# Editing a minibinder against a bacterial TonB-dependent receptor

The target is a bacterial TonB-dependent receptor domain-containing protein.

Target sequence: MLDERALLTASLFRIEKANSFEDKSTVASLGKPTLTQDGEQIHQGLELGLTGKVTDNLTLMGGATFMDLSIEKATNQALEGKKPINAATKMAKLFAEYNIPMIQGLTLTGGIYYTGKRYGNSSNTDIMPSYTLYDAGLRYKTKLGNYPTSFNLTAQNLTDKVYWIHSNGLGDPRSVAFSMKMEF

Starting binder sequence: GYTLEFNFRPYYDKDNPSYEPSAKKIDENGPVPVISPEPEPLDDNLILFKFTFEDGSVFSVKILIPDL

Predicted starting complex, target first:
Amino acid sequence: MLDERALLTASLFRIEKANSFEDKSTVASLGKPTLTQDGEQIHQGLELGLTGKVTDNLTLMGGATFMDLSIEKATNQALEGKKPINAATKMAKLFAEYNIPMIQGLTLTGGIYYTGKRYGNSSNTDIMPSYTLYDAGLRYKTKLGNYPTSFNLTAQNLTDKVYWIHSNGLGDPRSVAFSMKMEF
Amino acid sequence: GYTLEFNFRPYYDKDNPSYEPSAKKIDENGPVPVISPEPEPLDDNLILFKFTFEDGSVFSVKILIPDL
């Protein structure tokens, strides 16, 4: 019996970030803030992780983050309790490699990447929707003659999802990459 | 011995970083630079890529580029 292992991790965190002392500051134990219009931000949540071989042929790597981000103090009190712009509070990813037992040297890869909604403005009235991206790939290792050779074909954003990566820009469309390496 | 590597990404946005094909050759003395790549379209979906290295060697590959 093979000793196949996956590592599961879980962490709780709470981080208080203070603003600069230029005009809107509160002091936190973690250091100076970087946002002048945010008085204090609280970053707290749960982080989950997974990595390892779950079977002889299957390797997984992934994680999820569930956090609360809020502006606790600001000179403009209307911003208190709002979320920072462009910051997702829910994210999850999973990447898999599967060695195809019927074809020696052939590995199927796949990835799923979730990003939760974000806000495009400081008043949190402009919402960038959540999105899920899917990647896939094939890796093939063989010998051509006596020369070790590997092929790698990958596709990112398989569904050609149109999504906002940040408040003023769209994410990349589907792309395909191919590589070959041969050792002589 | 030496290692030969070829990488290729289709263009999908001409305003972004180039997805030009590249080749690398590494021998016992380290990387062998490419003098110039010479892409030659053979038809709508088939391109010949030729790479000449400073040591005089040549690597050629034909790539089928799918639509979309």

All structures and binding effects described here, however plausible, were computed rather than measured.

Round 1. Swapping in G1L+Y12W gave a weaker predicted binder than the starting design. The binder's Gly1 and Tyr12, both in loops, had only grazed target Phe184 and Pro173, respectively. With larger side chains at both sites, the binder could not be placed reliably, and neither edit could be blamed alone.

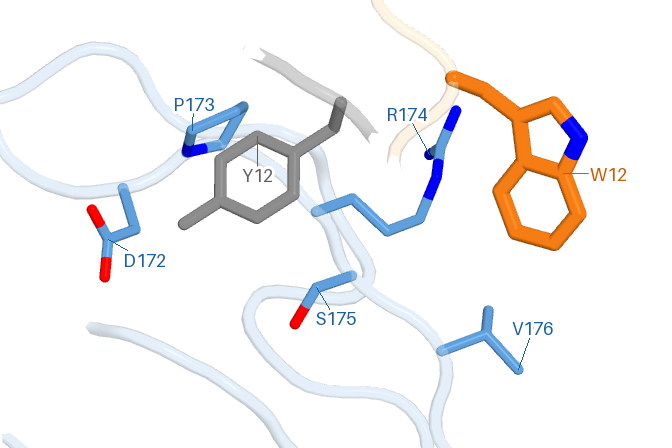
Y12W is shown near target Asp172 to Val176, with the old side chain gray, the new one orange and target residues blue. Dashes in these pictures mark polar contacts in a single prediction; the text counts only contacts that most of the models share.

Round 2. The G1L+T3S variant was assessed next, and its predicted binding was weaker than that of the starting design. Thr3, in the binder's first strand, had rested against target Lys181. Serine lacks threonine's methyl group and favors strands less, which may have contributed to the uncertain binding position. However, G1L was common to both rounds and could also have been responsible.

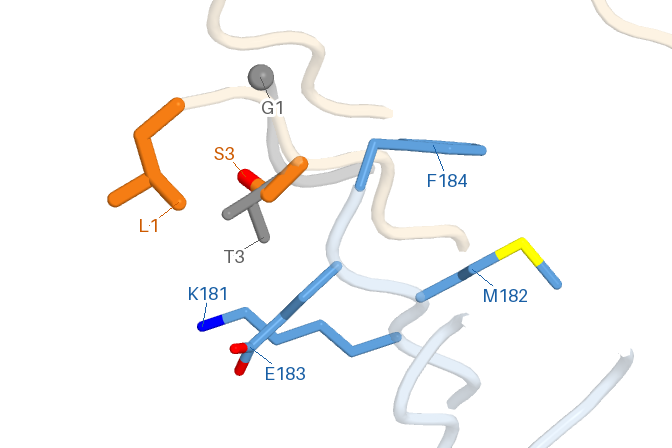
T3S and G1L are shown with target Lys181 to Phe184.

Round 3. The binder bearing F6S+N7H+I63G was predicted to engage the target less tightly than the starting design. Binder Phe6 had packed against target Phe178 and made a backbone hydrogen bond with Met180. Binder Asn7 touched the target only lightly, and Ile63, in the fifth strand, had no lasting contact. No dependable complex emerged. Losing an aromatic ring and putting flexible glycine into a strand were both plausible causes.

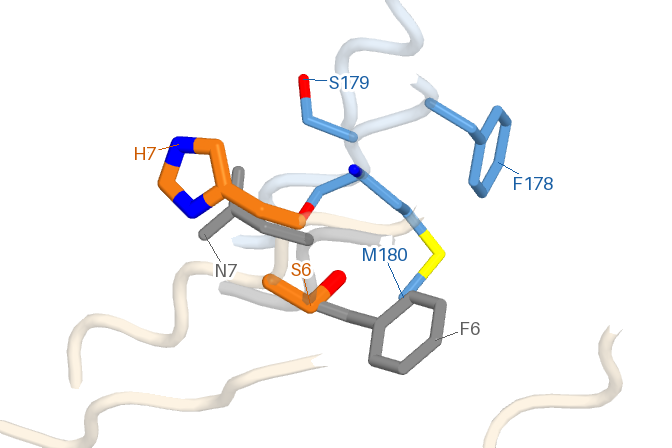
F6S and N7H are shown near target Phe178, Ser179 and Met180, with the variant laid onto the earlier design's pose.

Round 4. With L4M+F8L swapped in, predicted binding ended up much like that of the starting design. The binder's Met4, like the leucine before it, bonded to the backbone of target Met182 and packed against Phe184. Binder Leu8 kept the backbone hydrogen bond to target Phe178 and added packing there. Elsewhere, binder Pro10 gained contact with target Ala177, while binder Phe59 lost contact with target Met180. These hydrophobic replacements apparently suited the strand pairing but brought no net benefit.

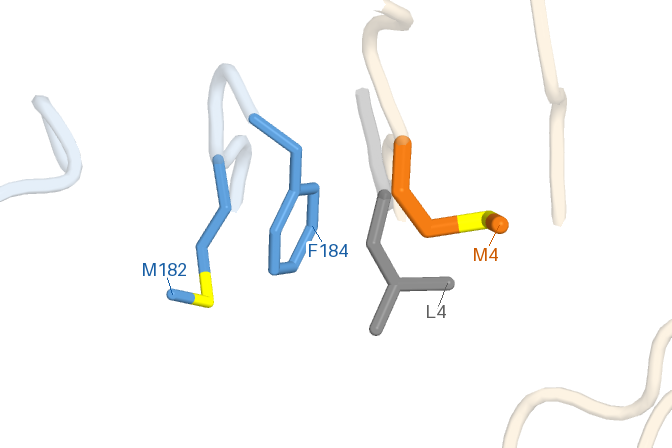
L4M is shown with target Met182 and Phe184.

Round 5. For Y2F+N7D+S60T, computed binding was on par with that of the starting design. The binder's Phe2 reproduced both the backbone hydrogen bond and the packing that Tyr2 had made with target Phe184, suggesting that the tyrosine hydroxyl was dispensable. Binder position 7 still only brushed target Phe178 and Ser179, and position 60 stayed out of the interface.

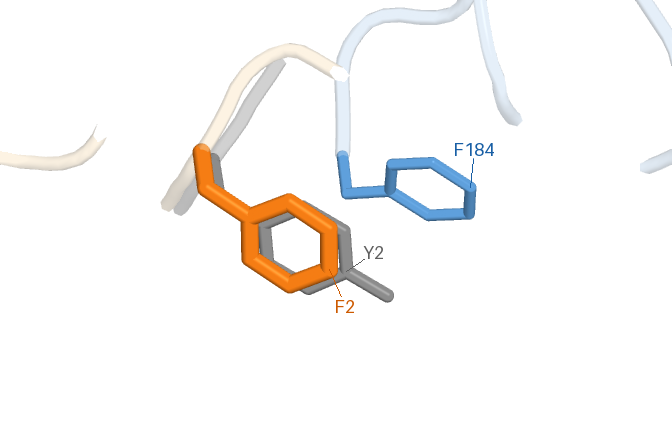
Y2F is shown with target Phe184.

Round 6. The binder bearing N7L was expected to engage the target about as tightly as the starting design. Leucine added a faint touch on target Ala177 to those on Phe178 and Ser179. Polar, acidic and hydrophobic residues had now all been accommodated here, probably because this side chain contributed little. The starting design remained the best design so far.

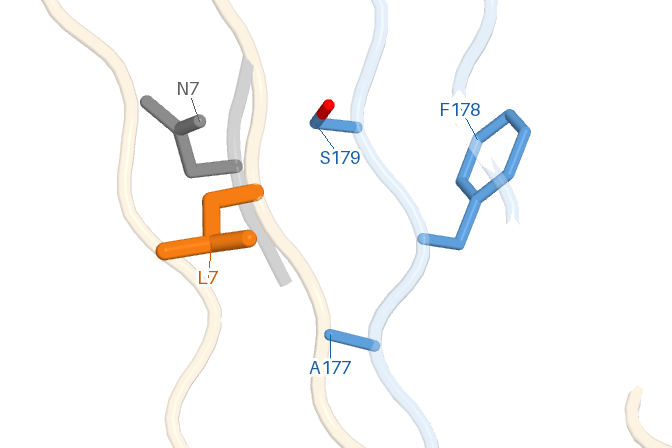
N7L is shown with target Ala177, Phe178 and Ser179.

Round 7. Swapping in F8V+V61I produced a stronger predicted binder, and both edits were carried forward. The binder's Val8 retained the backbone hydrogen bond to target Phe178 and also packed against it. In the fifth strand, Ile61 reached target Met180, which the shorter valine had not steadily contacted. Binder Ile63 also came to rest on target Phe178, and binder Arg9 formed a hydrogen bond to target Ser175. A closer hydrophobic fit across two binder strands could explain the gain, although neither edit was tested alone.

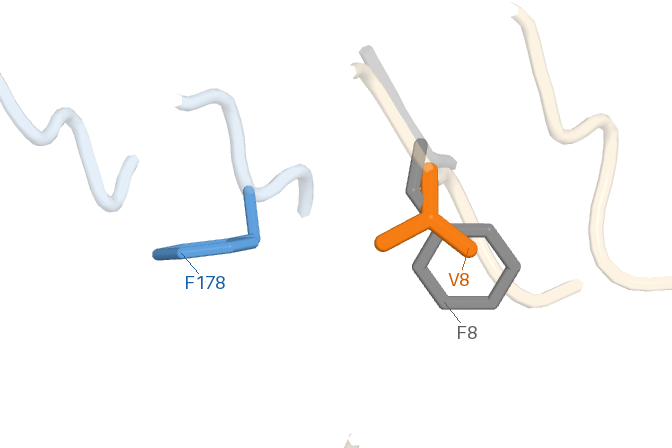
F8V is shown with target Phe178.

Round 8. When Y2R+E5I+I63Q was assessed, its predicted binding was far weaker than that of the best design so far. The binder's Tyr2, Glu5 and Ile63 had packed against target Phe184, Lys181 and Phe178, respectively. The edits put polar side chains at two sites facing aromatic rings and removed an acid beside a lysine. Any of these mismatches might explain why the complex could no longer be modelled with confidence.

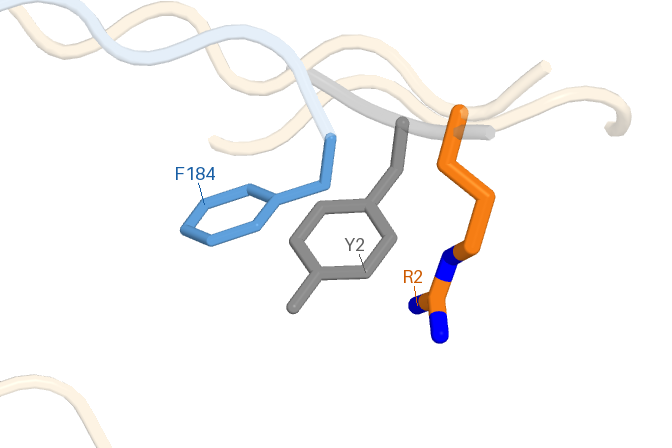
Y2R is shown near target Phe184, with the variant laid onto the earlier design's pose.

Round 9. The binder bearing Y2L was predicted to engage the target far less tightly than the best design so far. Tyr2 had paired with the backbone of target Phe184 and packed against that residue, whereas the leucine variant had no well-defined position on the target. Since phenylalanine had been tolerated in round 5, this site appeared to need a flat aromatic ring, with hydrophobicity alone being insufficient.

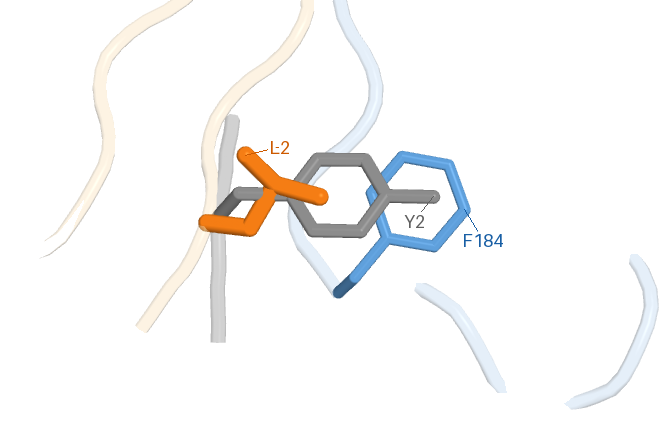
Y2L is shown with target Phe184.

Round 10. Swapping in T3V left a much weaker predicted binder than the best design so far, with no trustworthy binding arrangement. Valine has nearly the shape of threonine but carries a methyl in place of the hydroxyl. The site beside target Lys181 may therefore prefer some polarity, though the packing that Thr3 had made did not explain so large a loss. The earlier serine variant kept the hydroxyl, but it also carried G1L and could not settle the question.

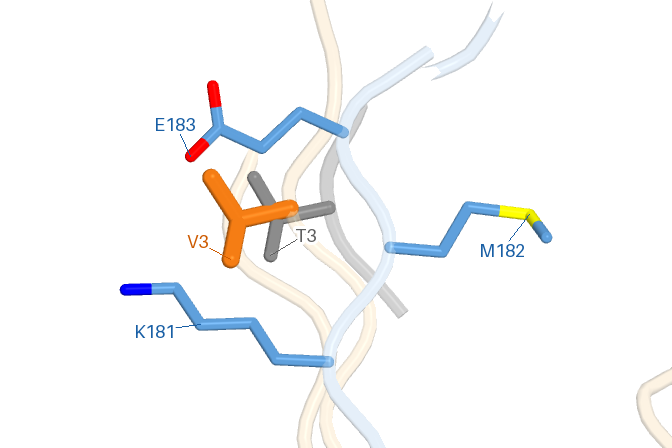
T3V is shown with target Lys181, Met182 and Glu183.

Round 11. The P10K variant came next, and its computed binding was far stronger than that of the best design so far. Pro10, in the binder's first strand, had made only glancing contact with target Val176, whereas Lys10 formed a backbone hydrogen bond with it. Proline lacks the amide hydrogen that other residues can donate, so its removal probably let the strand pairing extend. Binder Arg9 now packed against target Ser175, and binder Tyr11 against target Asp172 and Pro173, although binder Val8 lost its packing on target Phe178. The edit was kept.

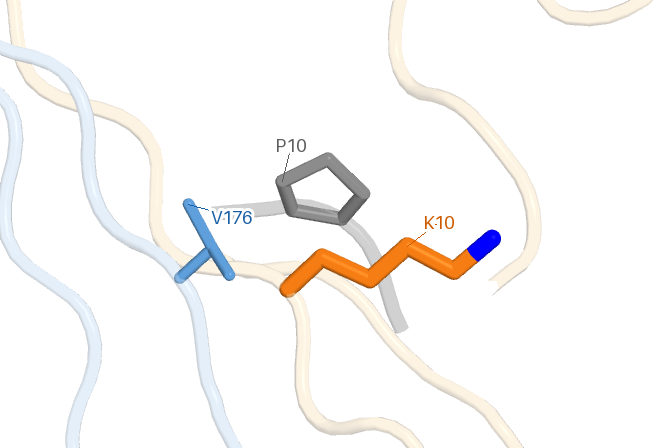
P10K is shown with target Val176.

Round 12. The binder bearing Y2F+V8P+L64F was expected to engage the target far less tightly than the best design so far. No reliable complex was obtained. Y2F had been tolerated earlier, and binder Leu64 had no regular target contact, though it might have mattered to the fold. The likeliest cause was proline at position 8, where valine had made a backbone hydrogen bond with target Phe178 in the middle of the paired strand.

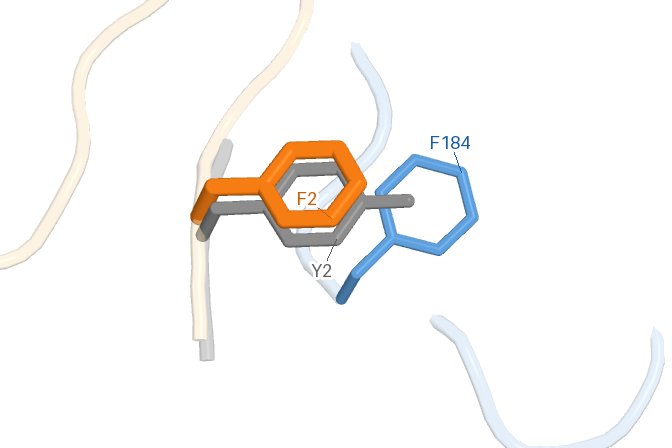
Y2F is shown beside target Phe184.

Round 13. With L4A+E5Q swapped in, the binder ended up with weaker predicted binding than the best design so far. Binder Ala4 preserved the backbone hydrogen bond to target Met182. Binder Gln5 still lay against target Lys181, as Thr3 now did too, but it could not make the salt bridge that Glu5 had formed. The loss may have reflected the missing charge, alanine's smaller size and weaker strand preference, or both.

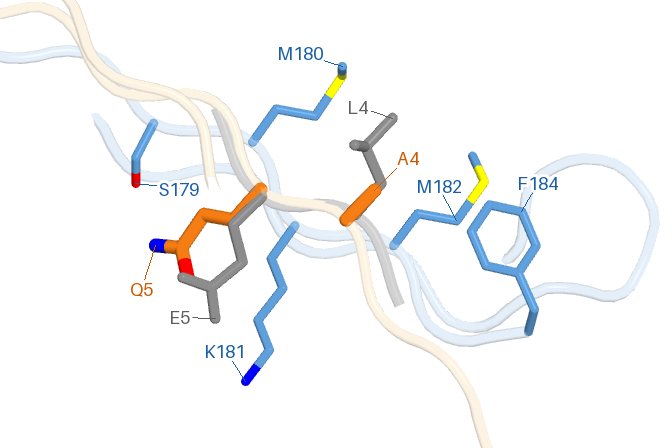
L4A and E5Q are shown with target Ser179 to Met182 and Phe184.

Round 14. For V8F+P39A+D43E, predicted binding was stronger than that of the best design so far, and all three edits were retained. V8F restored the binder's original phenylalanine and kept the backbone hydrogen bond to target Phe178. Positions 39 and 43, in the binder's third strand, had no persistent target contact before or after, and binder Asn7 lost its packing on target Ser179. These contacts did not explain the gain. An effect on the binder's own fold was possible, but no single edit could be credited.

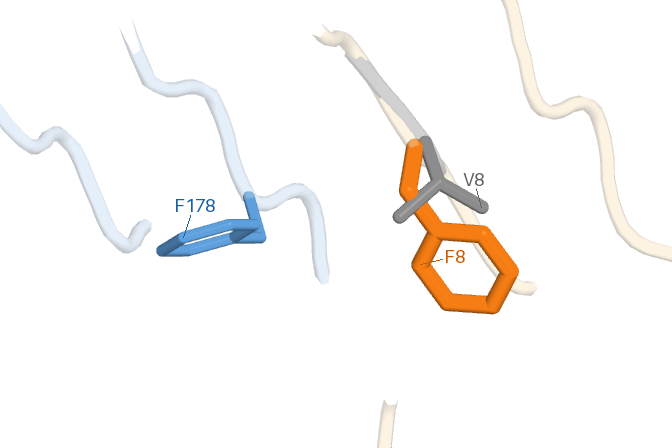
V8F is shown with target Phe178.

Round 15. The binder bearing S60T was predicted to engage the target about as tightly as the best design so far, and the edit was not kept. Neither serine nor threonine at this fifth-strand position made sustained contact with the target, consistent with round 5.

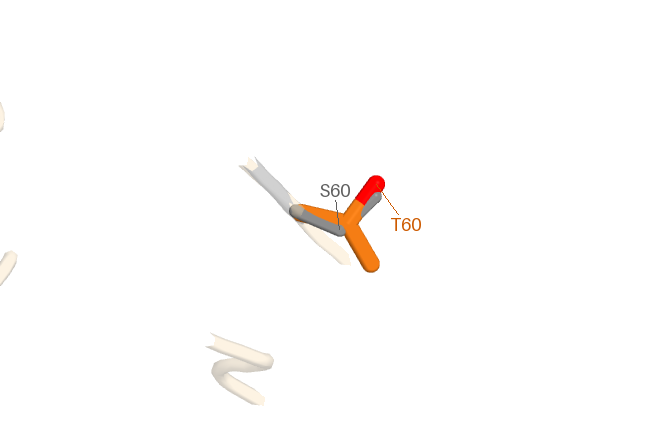
S60T is shown with no target residue close enough to be drawn.

Round 16. Swapping in L68I left predicted binding much like that of the best design so far. The binder's terminal Leu68 had skimmed target Arg174 and Val176, while Ile68 made a hydrogen bond to Arg174 involving the backbone. A bond at a potentially mobile chain end may be worth little, and the edit was not adopted.

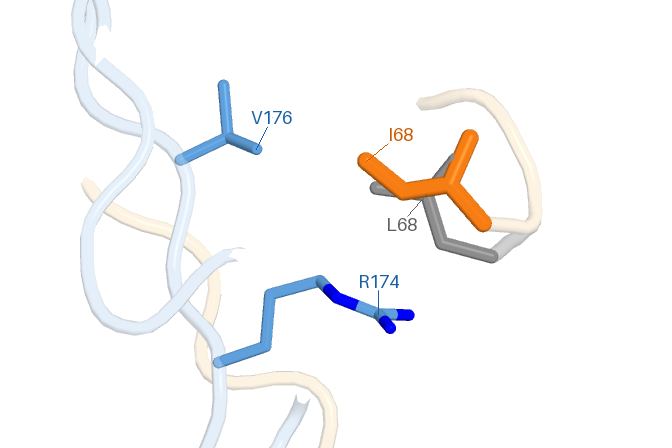
L68I is shown with target Arg174 and Val176.

Round 17. When L4I was assessed, its computed binding was on par with that of the best design so far. Binder Ile4 kept the backbone hydrogen bond to target Met182 and added packing on Phe184, while binder Ile61 regained contact with target Met180. As with methionine earlier, a hydrophobic residue of similar size seemed to serve equally well, and leucine stayed.

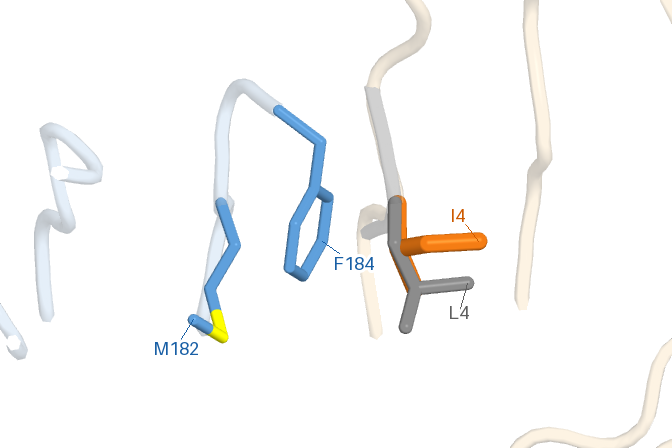
L4I is shown with target Met182 and Phe184.

Round 18. The binder bearing L4V+K10V+Y12F was expected to engage the target less tightly than the best design so far. The three binder positions kept their backbone hydrogen bonds to target Met182, Val176 and Arg174, respectively. Val4 added packing on target Phe184, and Phe12 added target Ser175 to the packing Tyr12 had made on Arg174 and Val176. Binder Ile63, however, lost contact with target Phe178. That loss may have contributed, but the contacts gave no clear explanation and the edits were not separated.

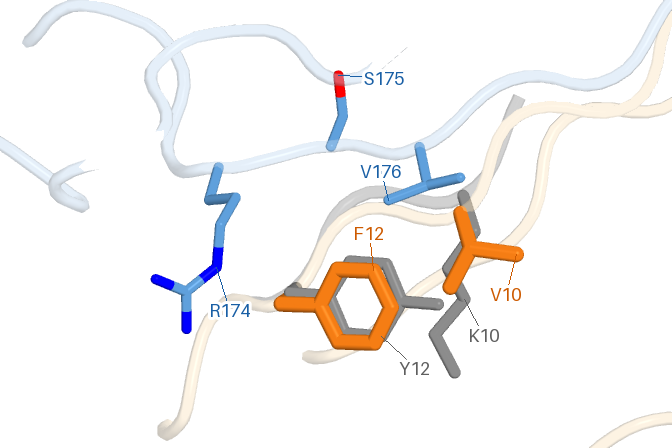
Y12F and K10V are shown with target Arg174, Ser175 and Val176.

The best design overall came from round 14. It differed from the start by P10K+P39A+D43E+V61I and was predicted to bind far more strongly, with a confidently modelled interface.

Final binder sequence: GYTLEFNFRKYYDKDNPSYEPSAKKIDENGPVPVISPEAEPLEDNLILFKFTFEDGSVFSIKILIPDL

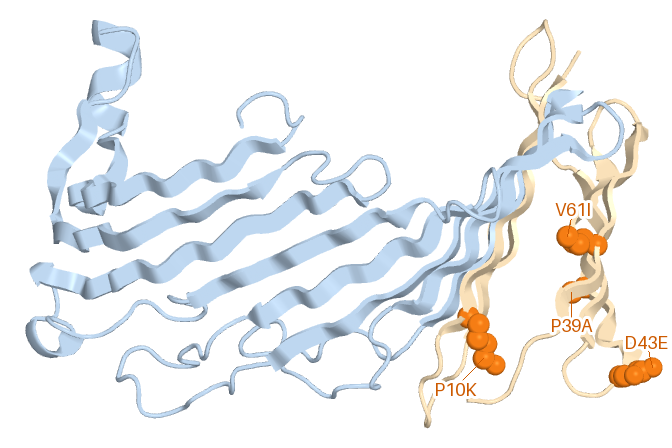
The final complex is shown with the target pale blue, the binder pale orange and the side chains that differ from the start as orange spheres.

For this target, the predictions favored an unbroken binder strand paired along the target's C-terminal segment. Binder positions 2, 4, 6, 8, 10 and 12 made backbone hydrogen bonds with target Phe184, Met182, Met180, Phe178, Val176 and Arg174, respectively. Proline was best avoided along this stretch: replacing it with lysine at position 10 gave the largest predicted gain, and a variant with proline at position 8 fared very poorly.

The favored binder side chains were an aromatic ring at position 2, leucine or a similarly sized hydrophobic residue at 4, and a hydrophobic residue at 8. Threonine at 3 and glutamate at 5 suited target Lys181. In the final model, binder Phe6 and Ile63 covered target Phe178, and binder Phe59 covered target Met180. Binder Arg9 formed hydrogen bonds to target Gln156 and Ser175, while binder Tyr11 and Tyr12 lay against the target from Asp172 to Val176. Positions 7, 60 and 68 offered some freedom. The predictions clearly disfavored leucine at 2 and valine at 3 and, less certainly, small or polar residues facing the target's phenylalanines.